User: What is the target, and where is the site?

Model: It is a tail assembly chaperone, or possibly one domain of it. The site is mostly helical, mixing aromatic side chains with charged and polar ones, and includes a loop. None of these binders has been made or tested, so all structures and binding effects are predictions.

User: Here is the target: MAKKFSIKRDPTFKATVNLPSPGQEPVPVEFTFKWMDRKELTKFNDDRYQFFVTKVPDYAKEEGVTGIDVAQFVIDYEVPQLRAIIAGWDIEEEFNDENLQALVEAGSELPAAIVNGYLASYDKAREGN

And the starting antibody Fv: VH: EVQLQQSGAELVKPGASVKLSCTASGFTSTSYWMHWVKQRPEKGLEWIGRIKIDNGVTKYDPKFQDKATITADTSSNTAYLQLSSLTSEDTAVYYCAGSPSLWFQYWGQGTTLTVSS VL: DIQMTQSPASLSASVGETVTITCRASGNIGFFLAWYQQKQGKSPQLLVYNAATLKDGVPSRFSGSGSGTQYSLKINSLQPEDFGSYYCQHNDRYPWTFGGGTKLEIK

A model of the two together, with the target as the first chain:
């Protein structure tokens, strides 16, 4: 039974992301991601760009702000960033807010890999044309 | 468990100064911020400023920069709010709020300041 | 300075109803928004941070939403313990400012 294309997309989609780990081969993990329409995805990308290009450098220049403070500042942003795009994951730990926080705190390379994999899923569909 | 304990109510005359305190317990390190928040009836909540407990660096709302001085004693996990040249506009409840992050996770019980002749 | 405009200033609703409180920022504050509840005679308590994340222990009938300049706090199935004042607050840039508050009265 052939399916017709629908303008209404599924609210989620699955993609595999290779999660890096220092000193080890990356581990493929299947994520269930939340679909964003064109305006939503544009806003997500714009907010992310402004955060890393403007907000982080500005915060790092503040008097008394240390490297630990900057790390916490980035963690505080990356948690809701990931929460906005992830609906589930195939990681040993259960998908919930506590473990999402722990994932972001575990290494800066992990949120970056996940966001890149999420965005790549949109580009891959376009390139496949 | 993080707890913030504030000093007791104050009744002071106009023109005087007062120093309020807030002592934290339960934080796992001294790398956290302590904020001061003013509340008057009908005016809601106003952020006064913050201090980094481990290094004493402050930031203020410009409205309070000449009114308030925030200091800290890292060894006792205590932050202080000093208010100078008191007027009736300074009558309020003052809260401390602490967090290692950007939002006010933990709040003290509040200190009532009454400025009256 | 970012100004936070909160509405309504007061609101009456019955137990079991759903209410929405809104907050508008005068400039883009991204996800840097929190909601606080203050019961009469008590300190404020954090309900929602990062625009939509519930603090641990907050009932799931509360939800936050929004980004950019428009934010909402929704309370489903109001309970008697939900009355009090609600404040939004941004921490995007200094000074950090609060909305004017919404006093929620239960009929």
């Amino acid at each position: 039974m052939a399916k017709k294309f629908s303008i209404k997309r599924d609210p989620t989609f699955k993609a595999t992301v290779n999660l890096p780990s220092p000193g080890q081969e990356p581990v493929p993990v299947e994520f269930t991601f939340k679909w964003m329409d064109r305006k939503e995805l544009t806003k997500f990308n714009d907010d992310r760009y402004q955060f890393f290009v403007t907000k982080v450098p500005d915060y790092a220049k503040e008097e008394g702000v240390t490297g630990i403070d900057v790390a916490q500042f980035v963690i505080d942003y990356e948690v809701p960033q990931l929460r906005a795009i992830i609906a589930g994951w195939d990681i040993e730990e259960e998908f919930n807010d506590e473990n999402l926080q722990a994932l972001v705190e575990a290494g800066s390379e992990l949120p970056a890999a996940i966001v890149n994999g999420y965005l790549a899923s949109y580009d891959k569909a376009r390139e496949g044309n | 468990e993080v707890q913030l304990q504030q000093s007791g109510a104050e009744l002071v005359k106009p023109g005087a100064s007062v120093k309020l305190s807030c002592t934290a317990s339960g934080f796992t390190s001294t790398s956290y911020w302590m904020h001061w928040v003013k509340q008057r009836p009908e005016k809601g909540l106003e952020w006064i400023g913050r201090i980094k407990i481990d290094n004493g660096v402050t930031k203020y709302d410009p409205k309070f920069q000449d009114k308030a001085t925030i200091t800290a004693d890292t060894s006792s996990n205590t932050a202080y709010l000093q208010l100078s040249s008191l007027t009736s506009e300074d009558t309020a409840v003052y809260y401390c709020a602490g967090s290692p992050s950007l939002w006010f996770q933990y709040w003290g019980q509040g200190t009532t300041l009454t400025v009256s002749s | 300075d970012i100004q936070m405009t909160q509405s309504p200033a007061s609101l009456s609703a019955s137990v079991g109803e759903t209410v929405t409180i809104t907050c508008r920022a005068s400039g883009n504050i991204g996800f840097f928004l929190a909601w606080y509840q203050q019961k009469q005679g008590k300190s404020p308590q954090l309900l929602v941070y990062n625009a939509a994340t519930l603090k641990d222990g907050v009932p799931s009938r509360f939800s936050g939403s929004g980004s950019g300049t428009q934010y909402s706090l929704k309370i489903n199935s109001l309970q008697p313990e939900d009355f009090g004042s609600y404040y939004c607050q941004h921490n995007d840039r200094y000074p950090w400012t609060f909305g004017g508050g919404t006093k929620l009265e239960i009929k």

How do they meet?

Model: Numbering runs sequentially along each chain, and binder residues carry VH or VL. VH CDR-H2 meets the target's Glu62 to Gly64 loop and Asp69, while CDR-H3 lies against Phe73 and Asp76. VL reaches the target's Phe51, Lys55, Tyr77 and Pro80.

User: Does the first trial, VH Lys59 to Ala, strengthen or weaken the complex?

Model: It is predicted to weaken it, so the start remains the running best. This CDR-H2 lysine has no steady target contact, yet the alanine variant cannot be placed confidently. Losing positive charge near the target's Glu62 may matter, but the contacts don't establish that.

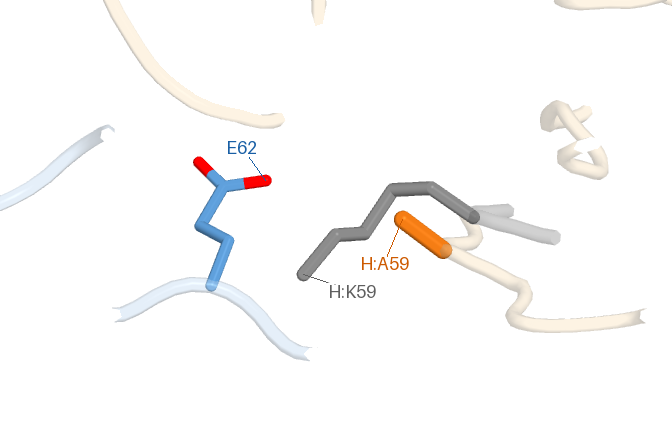
VH Lys59 to Ala near target Glu62, with the old side chain gray, the new one orange and the target blue. Only one of the repeated predictions is pictured each time, with dashes for its possible hydrogen bonds; the text goes by what most predictions agree on, which may be fewer bonds.

User: What's the binding outcome of VH Trp33 to Phe with VL Gly30 to Ser?

Model: A predicted improvement, and both replacements carry forward. In CDR-L1, glycine makes no steady contact, whereas serine hydrogen-bonds to the target's Asp47 and Lys55 and rests against Tyr77. VH position 33, in CDR-H1, only grazes the target either way. The pose shifts: VL Asn28 gains hydrogen bonds to Asp47 and Lys55, and VH Arg50 loses its salt bridge to Glu62. The small hydroxyl plausibly suits this polar patch, though neither replacement is isolated.

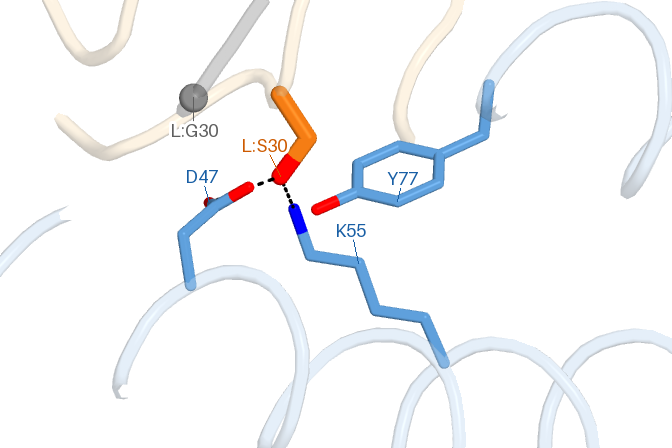
VL Gly30 to Ser with target Asp47, Lys55 and Tyr77.

User: Is the variant with VH Phe33 to Trp, VH Ser101 to His and VL Thr53 to Leu a poorer binder than the running best?

Model: Yes, it is predicted to be poorer. Histidine in CDR-H3 turns simple contact with the target's Gln72 into hydrogen bonds to Gln72 and Asp76, while the tryptophan stays marginal. Leucine in CDR-L2 newly meets Val79, Pro80, Arg83 and Asp97. Placing hydrocarbon against those charged residues could be costly, but the cause is unresolved.

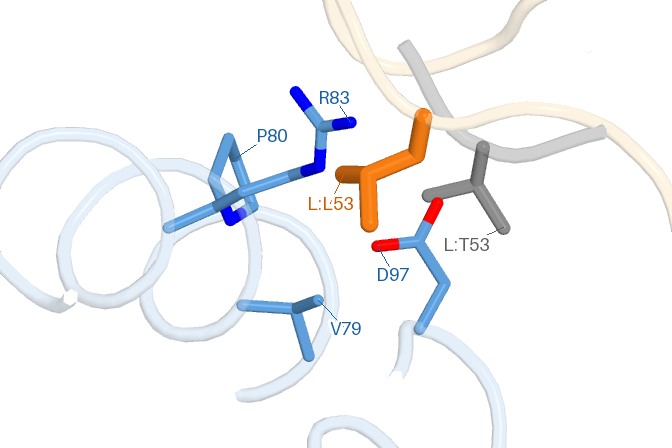
VL Thr53 to Leu with target Val79, Pro80, Arg83 and Asp97.

User: Do VH Phe33 to Leu, VL Phe31 to Met and VL Phe32 to Tyr compromise recognition?

Model: Yes, predicted recognition suffers badly, and no reliable pose emerges. In the running best, VL Phe31 covers the target's Tyr77, Pro80 and Gln81, and VL Phe32 nestles among Phe51, Phe73, Asp76 and Tyr77. Disturbing both rings seems a likelier cause than changing the peripheral VH Phe33.

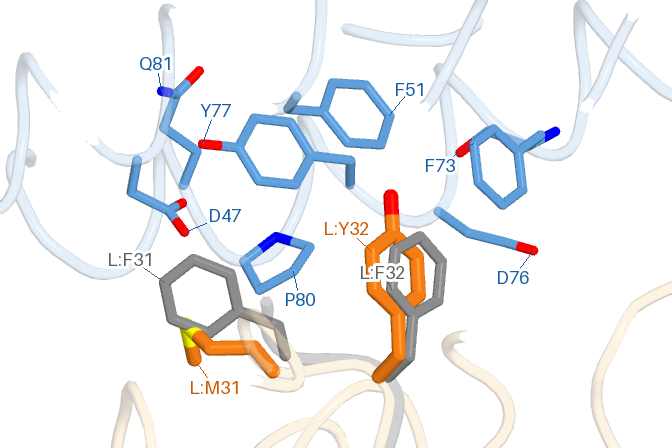
VL Phe31 to Met and Phe32 to Tyr, overlaid on the earlier pose, with target residues including Phe51, Phe73, Tyr77 and Pro80.

User: Do VL Ser30 to Tyr, Phe32 to Leu and Tyr94 to Leu strengthen or weaken the complex?

Model: They weaken it greatly in the prediction, leaving the pose uncertain. They remove the serine that bonds to the target's Asp47 and Lys55, the ring in its aromatic patch, and the CDR-L3 tyrosine lying against Glu62. Crowding at VL position 30 or poor fit at 32 could each contribute.

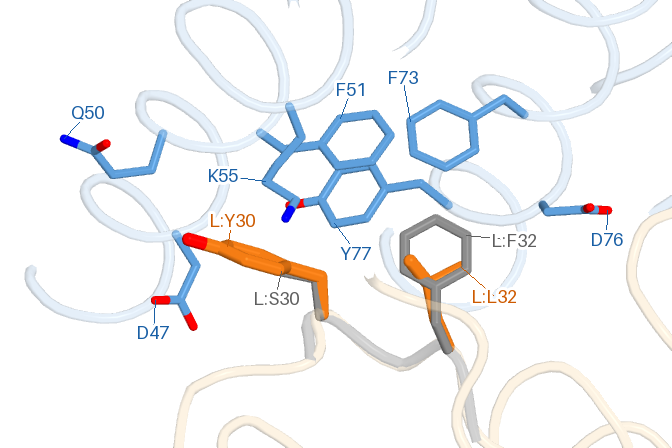
VL Ser30 to Tyr and Phe32 to Leu with target residues including Asp47, Phe51, Lys55 and Tyr77.

User: What's the outcome of VH Arg50 to Tyr, VL Asn50 to Ala and VL Thr53 to Ile?

Model: A reduction in predicted binding. The CDR-H2 tyrosine loses arginine's faint contact with the target's Glu62, although VH Lys59 forms a salt bridge there. In CDR-L2, alanine keeps Pro80 but loses Asp76, and isoleucine picks up Val79. Removing polar groups from a charged surface may outweigh the added packing.

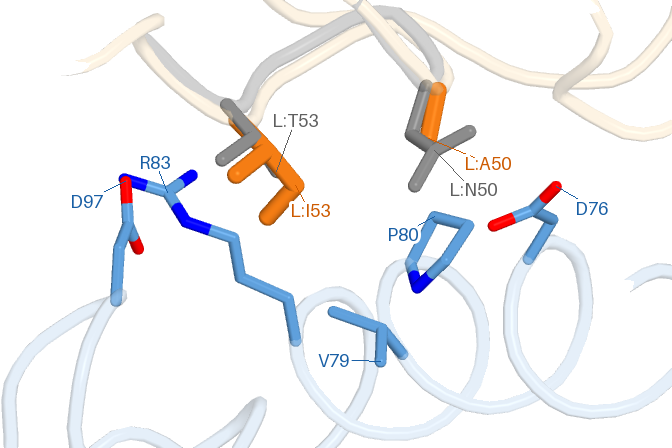
VL Asn50 to Ala and Thr53 to Ile with target Asp76, Val79, Pro80, Arg83 and Asp97.

User: Is the variant with VH Ser101 to His, VH Trp103 to Phe and VL Tyr94 to Ile a poorer binder?

Model: No, it is predicted to bind better and becomes the running best. Histidine again hydrogen-bonds to the target's Gln72 and Asp76, probably helped by its longer reach. Phenylalanine, like tryptophan, just brushes Asp76, and isoleucine gives up tyrosine's contact with Glu62. VH Arg50 regains its Glu62 salt bridge, while VL Asn28 and VL Asn50 bond to Gln50 and Asp76 respectively. Since the histidine also appears in a losing variant, its bonds alone guarantee nothing.

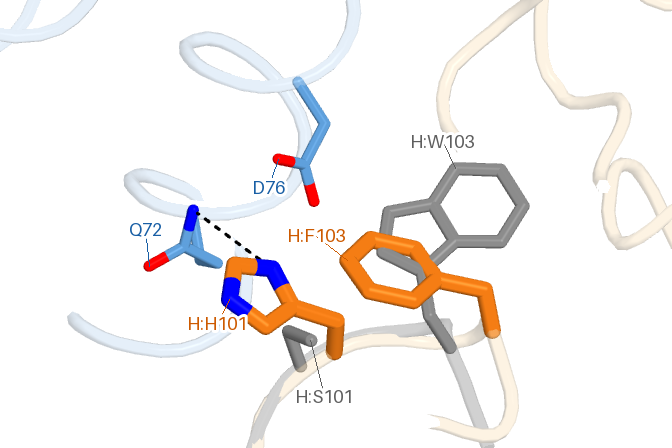
VH Ser101 to His and Trp103 to Phe with target Gln72 and Asp76.

User: Do VH Ser31 to Asn, VH Phe33 to Trp and VL Arg93 to Gln compromise recognition?

Model: No, predicted recognition improves, and all three are kept. Asparagine in CDR-H1 stays at the fringe, near the target's Ile68 and Asp69. The restored tryptophan packs against Val65, where phenylalanine only skimmed Tyr59. Glutamine in CDR-L3 makes no steady contact but removes a positive charge near the target's Lys55. Better packing and less repulsion are both plausible explanations.

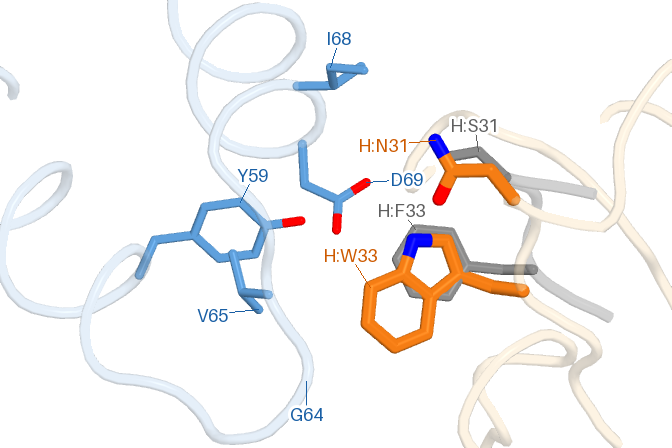
VH Phe33 to Trp and Ser31 to Asn with target Tyr59, Gly64, Val65, Ile68 and Asp69.

User: Do VH Val57 to Gly, Lys59 to Tyr and Leu102 to Trp strengthen or weaken the complex?

Model: The prediction is a weaker complex. Glycine loses most of valine's packing against the target's Glu63 and Gly64, and tyrosine, like lysine, makes no steady contact. Tryptophan in CDR-H3 keeps Phe73 but trades Tyr59 for Asp76, while VL Asn50 loses its hydrogen bond to that aspartate. The bulky ring may be competing for it.

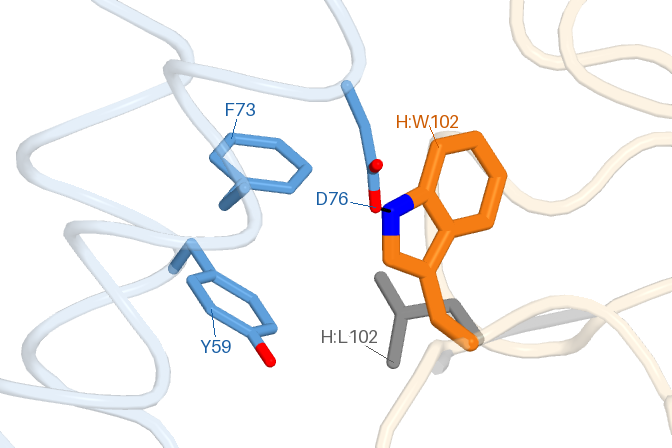
VH Leu102 to Trp with target Tyr59, Phe73 and Asp76.

User: What's the outcome of VL Phe32 to Ile alone?

Model: A large predicted reduction. Phenylalanine touches the target's Phe51, Phe73, Asp76 and Tyr77, but isoleucine retains only Phe73, and the bond from VL Asn50 to Asp76 disappears. Both side chains are hydrophobic, so the flat ring's shape and reach seem to be what matters.

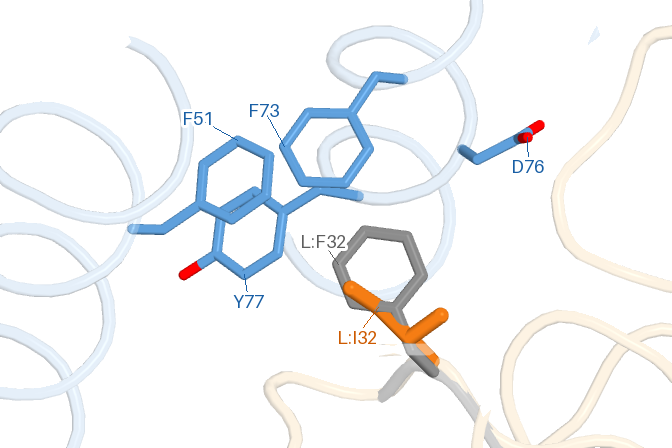
VL Phe32 to Ile with target Phe51, Phe73, Asp76 and Tyr77.

User: Is the variant with VH Trp33 to Val, VL Phe32 to Tyr and VL Ile94 to Thr a poorer binder?

Model: Yes, far poorer by prediction. Tyrosine keeps the target's Phe51 and Phe73 and bonds to the Phe73 backbone, but loses Asp76 and Tyr77. Valine gives up Val65, threonine loses a faint touch on Glu62, and CDR-H3 sheds contacts too. The hydroxyl may push the ring out of place, though the accompanying replacements could share the blame.

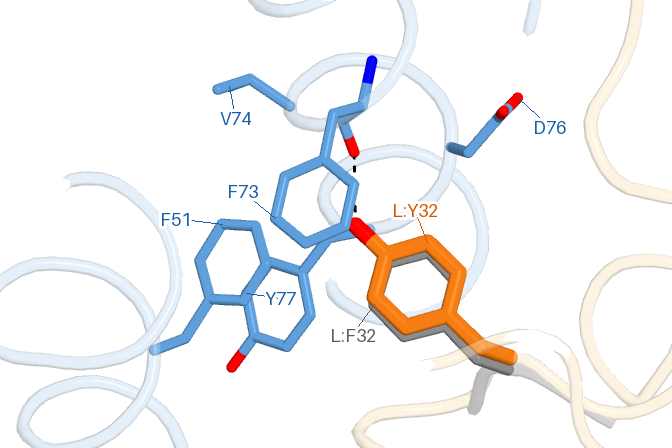
VL Phe32 to Tyr with target Phe51, Phe73, Val74, Asp76 and Tyr77.

User: Does VL Trp96 to Phe compromise recognition?

Model: No, recognition is predicted to improve, making this the running best. Neither ring at this CDR-L3 position has steady contact with the target, so the contacts don't explain the gain. An indirect effect on loop shape or VH and VL pairing is possible.

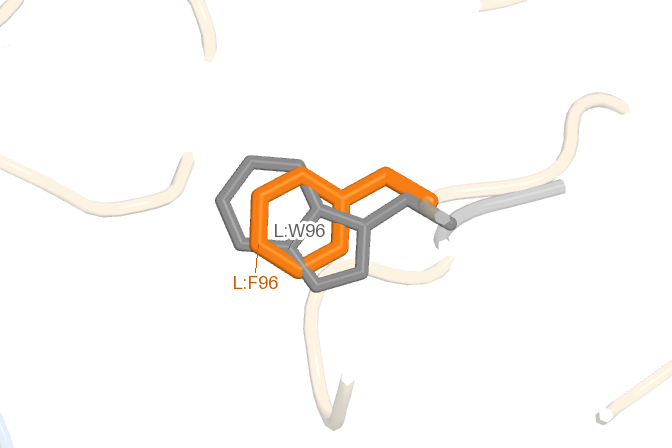
VL Trp96 to Phe, with no target residue close enough to draw.

User: Do VH His101 to Ser, VH Phe103 to Trp and VL Ile94 to Tyr strengthen or weaken the complex?

Model: These reversions are predicted to weaken it. Tryptophan packs against the target's Asp76 and tyrosine returns to Glu62, but serine loses histidine's bonds to Gln72 and Asp76, and the salt bridge from VH Arg50 to Glu62 breaks. That supports the earlier trio as a group, without singling out a member.

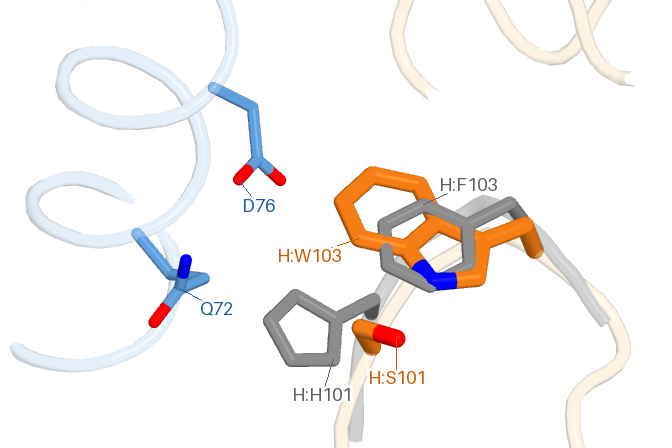
VH His101 to Ser and Phe103 to Trp with target Gln72 and Asp76.

User: What's the outcome of VH Asn31 to His?

Model: No meaningful shift in predicted binding, so asparagine stays. It only grazes the target's Thr66, Ile68 and Asp69, and histidine makes no steady contact. VH His101 loses its bond to Gln72 without evident cost. This edge position appears to contribute little with either residue.

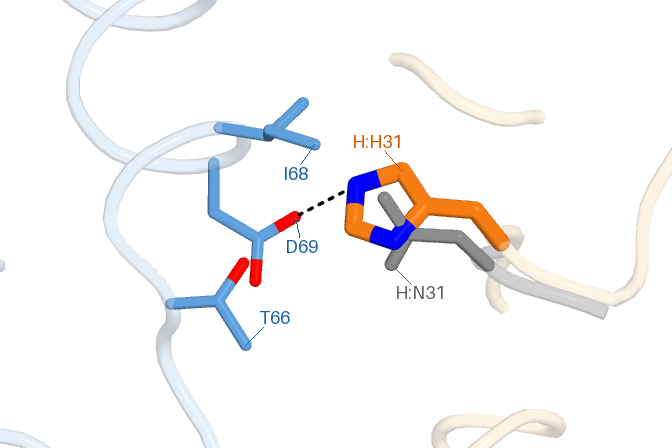
VH Asn31 to His with target Thr66, Ile68 and Asp69.

User: Is the variant with VH Leu102 to Met, VL Asn28 to Ser and VL Asp92 to Glu a poorer binder?

Model: Yes, it is expected to be poorer. Methionine keeps the target's Tyr59 and Phe73, and glutamate in CDR-L3 keeps the Lys55 salt bridge while adding Phe73. Serine retains the bonds to Asp47 and Lys55 but loses Gln50. That loss, or the greater flexibility of methionine and glutamate, may account for it.

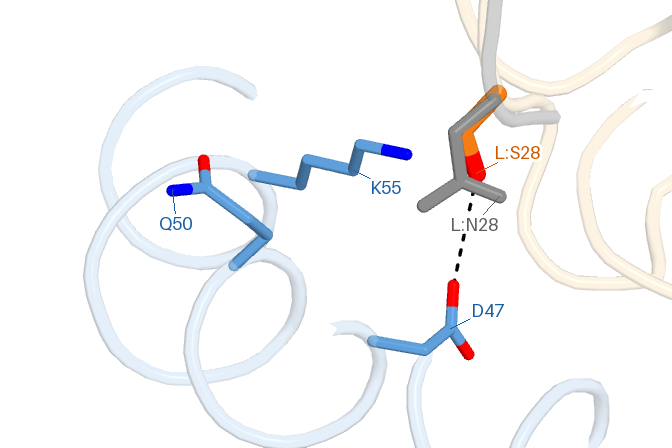
VL Asn28 to Ser with target Asp47, Gln50 and Lys55.

User: Which design is best overall?

Model: The one from the VL Trp96 to Phe trial, predicted to bind far better than the start, with a confidently modelled interface. It also carries VH Asn31, His101 and Phe103, and VL Ser30, Gln93 and Ile94.

Its sequence is: VH: EVQLQQSGAELVKPGASVKLSCTASGFTSTNYWMHWVKQRPEKGLEWIGRIKIDNGVTKYDPKFQDKATITADTSSNTAYLQLSSLTSEDTAVYYCAGSPHLFFQYWGQGTTLTVSS VL: DIQMTQSPASLSASVGETVTITCRASGNISFFLAWYQQKQGKSPQLLVYNAATLKDGVPSRFSGSGSGTQYSLKINSLQPEDFGSYYCQHNDQIPFTFGGGTKLEIK

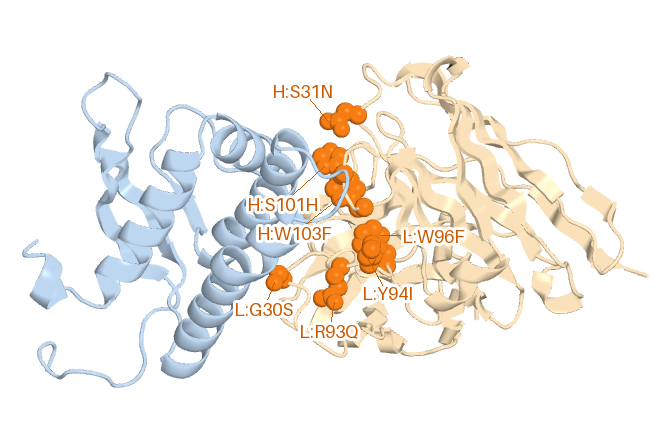
The final complex, target pale blue and binder pale orange, with side chains that differ from the start as orange spheres.

User: What does this target want from a binder?

Model: The predictions favor phenylalanine at VL position 32, among the target's Phe51, Phe73 and Tyr77, with VL Phe31 and VH Leu102 extending the hydrophobic contact. Around that core they favor hydrogen-bonding side chains: VL Asn28 and Ser30 toward Asp47 and Lys55, and VH His101 and VL Asn50 toward Asp76. Complementary charges pair VH Arg50 with Glu62, VH Lys52 with Asp69, and VL Asp92 with Lys55, while VH Val57 packs against the loop. Away from direct contact, they prefer VL Phe96 to tryptophan and VH Lys59 to alanine.

The clearest thing to avoid is replacing VL Phe32. Less certainly, since the evidence comes from combined replacements, avoid bulk at VL position 30, hydrophobic side chains at VL position 53 beside the target's Arg83, and positive charge near its Lys55.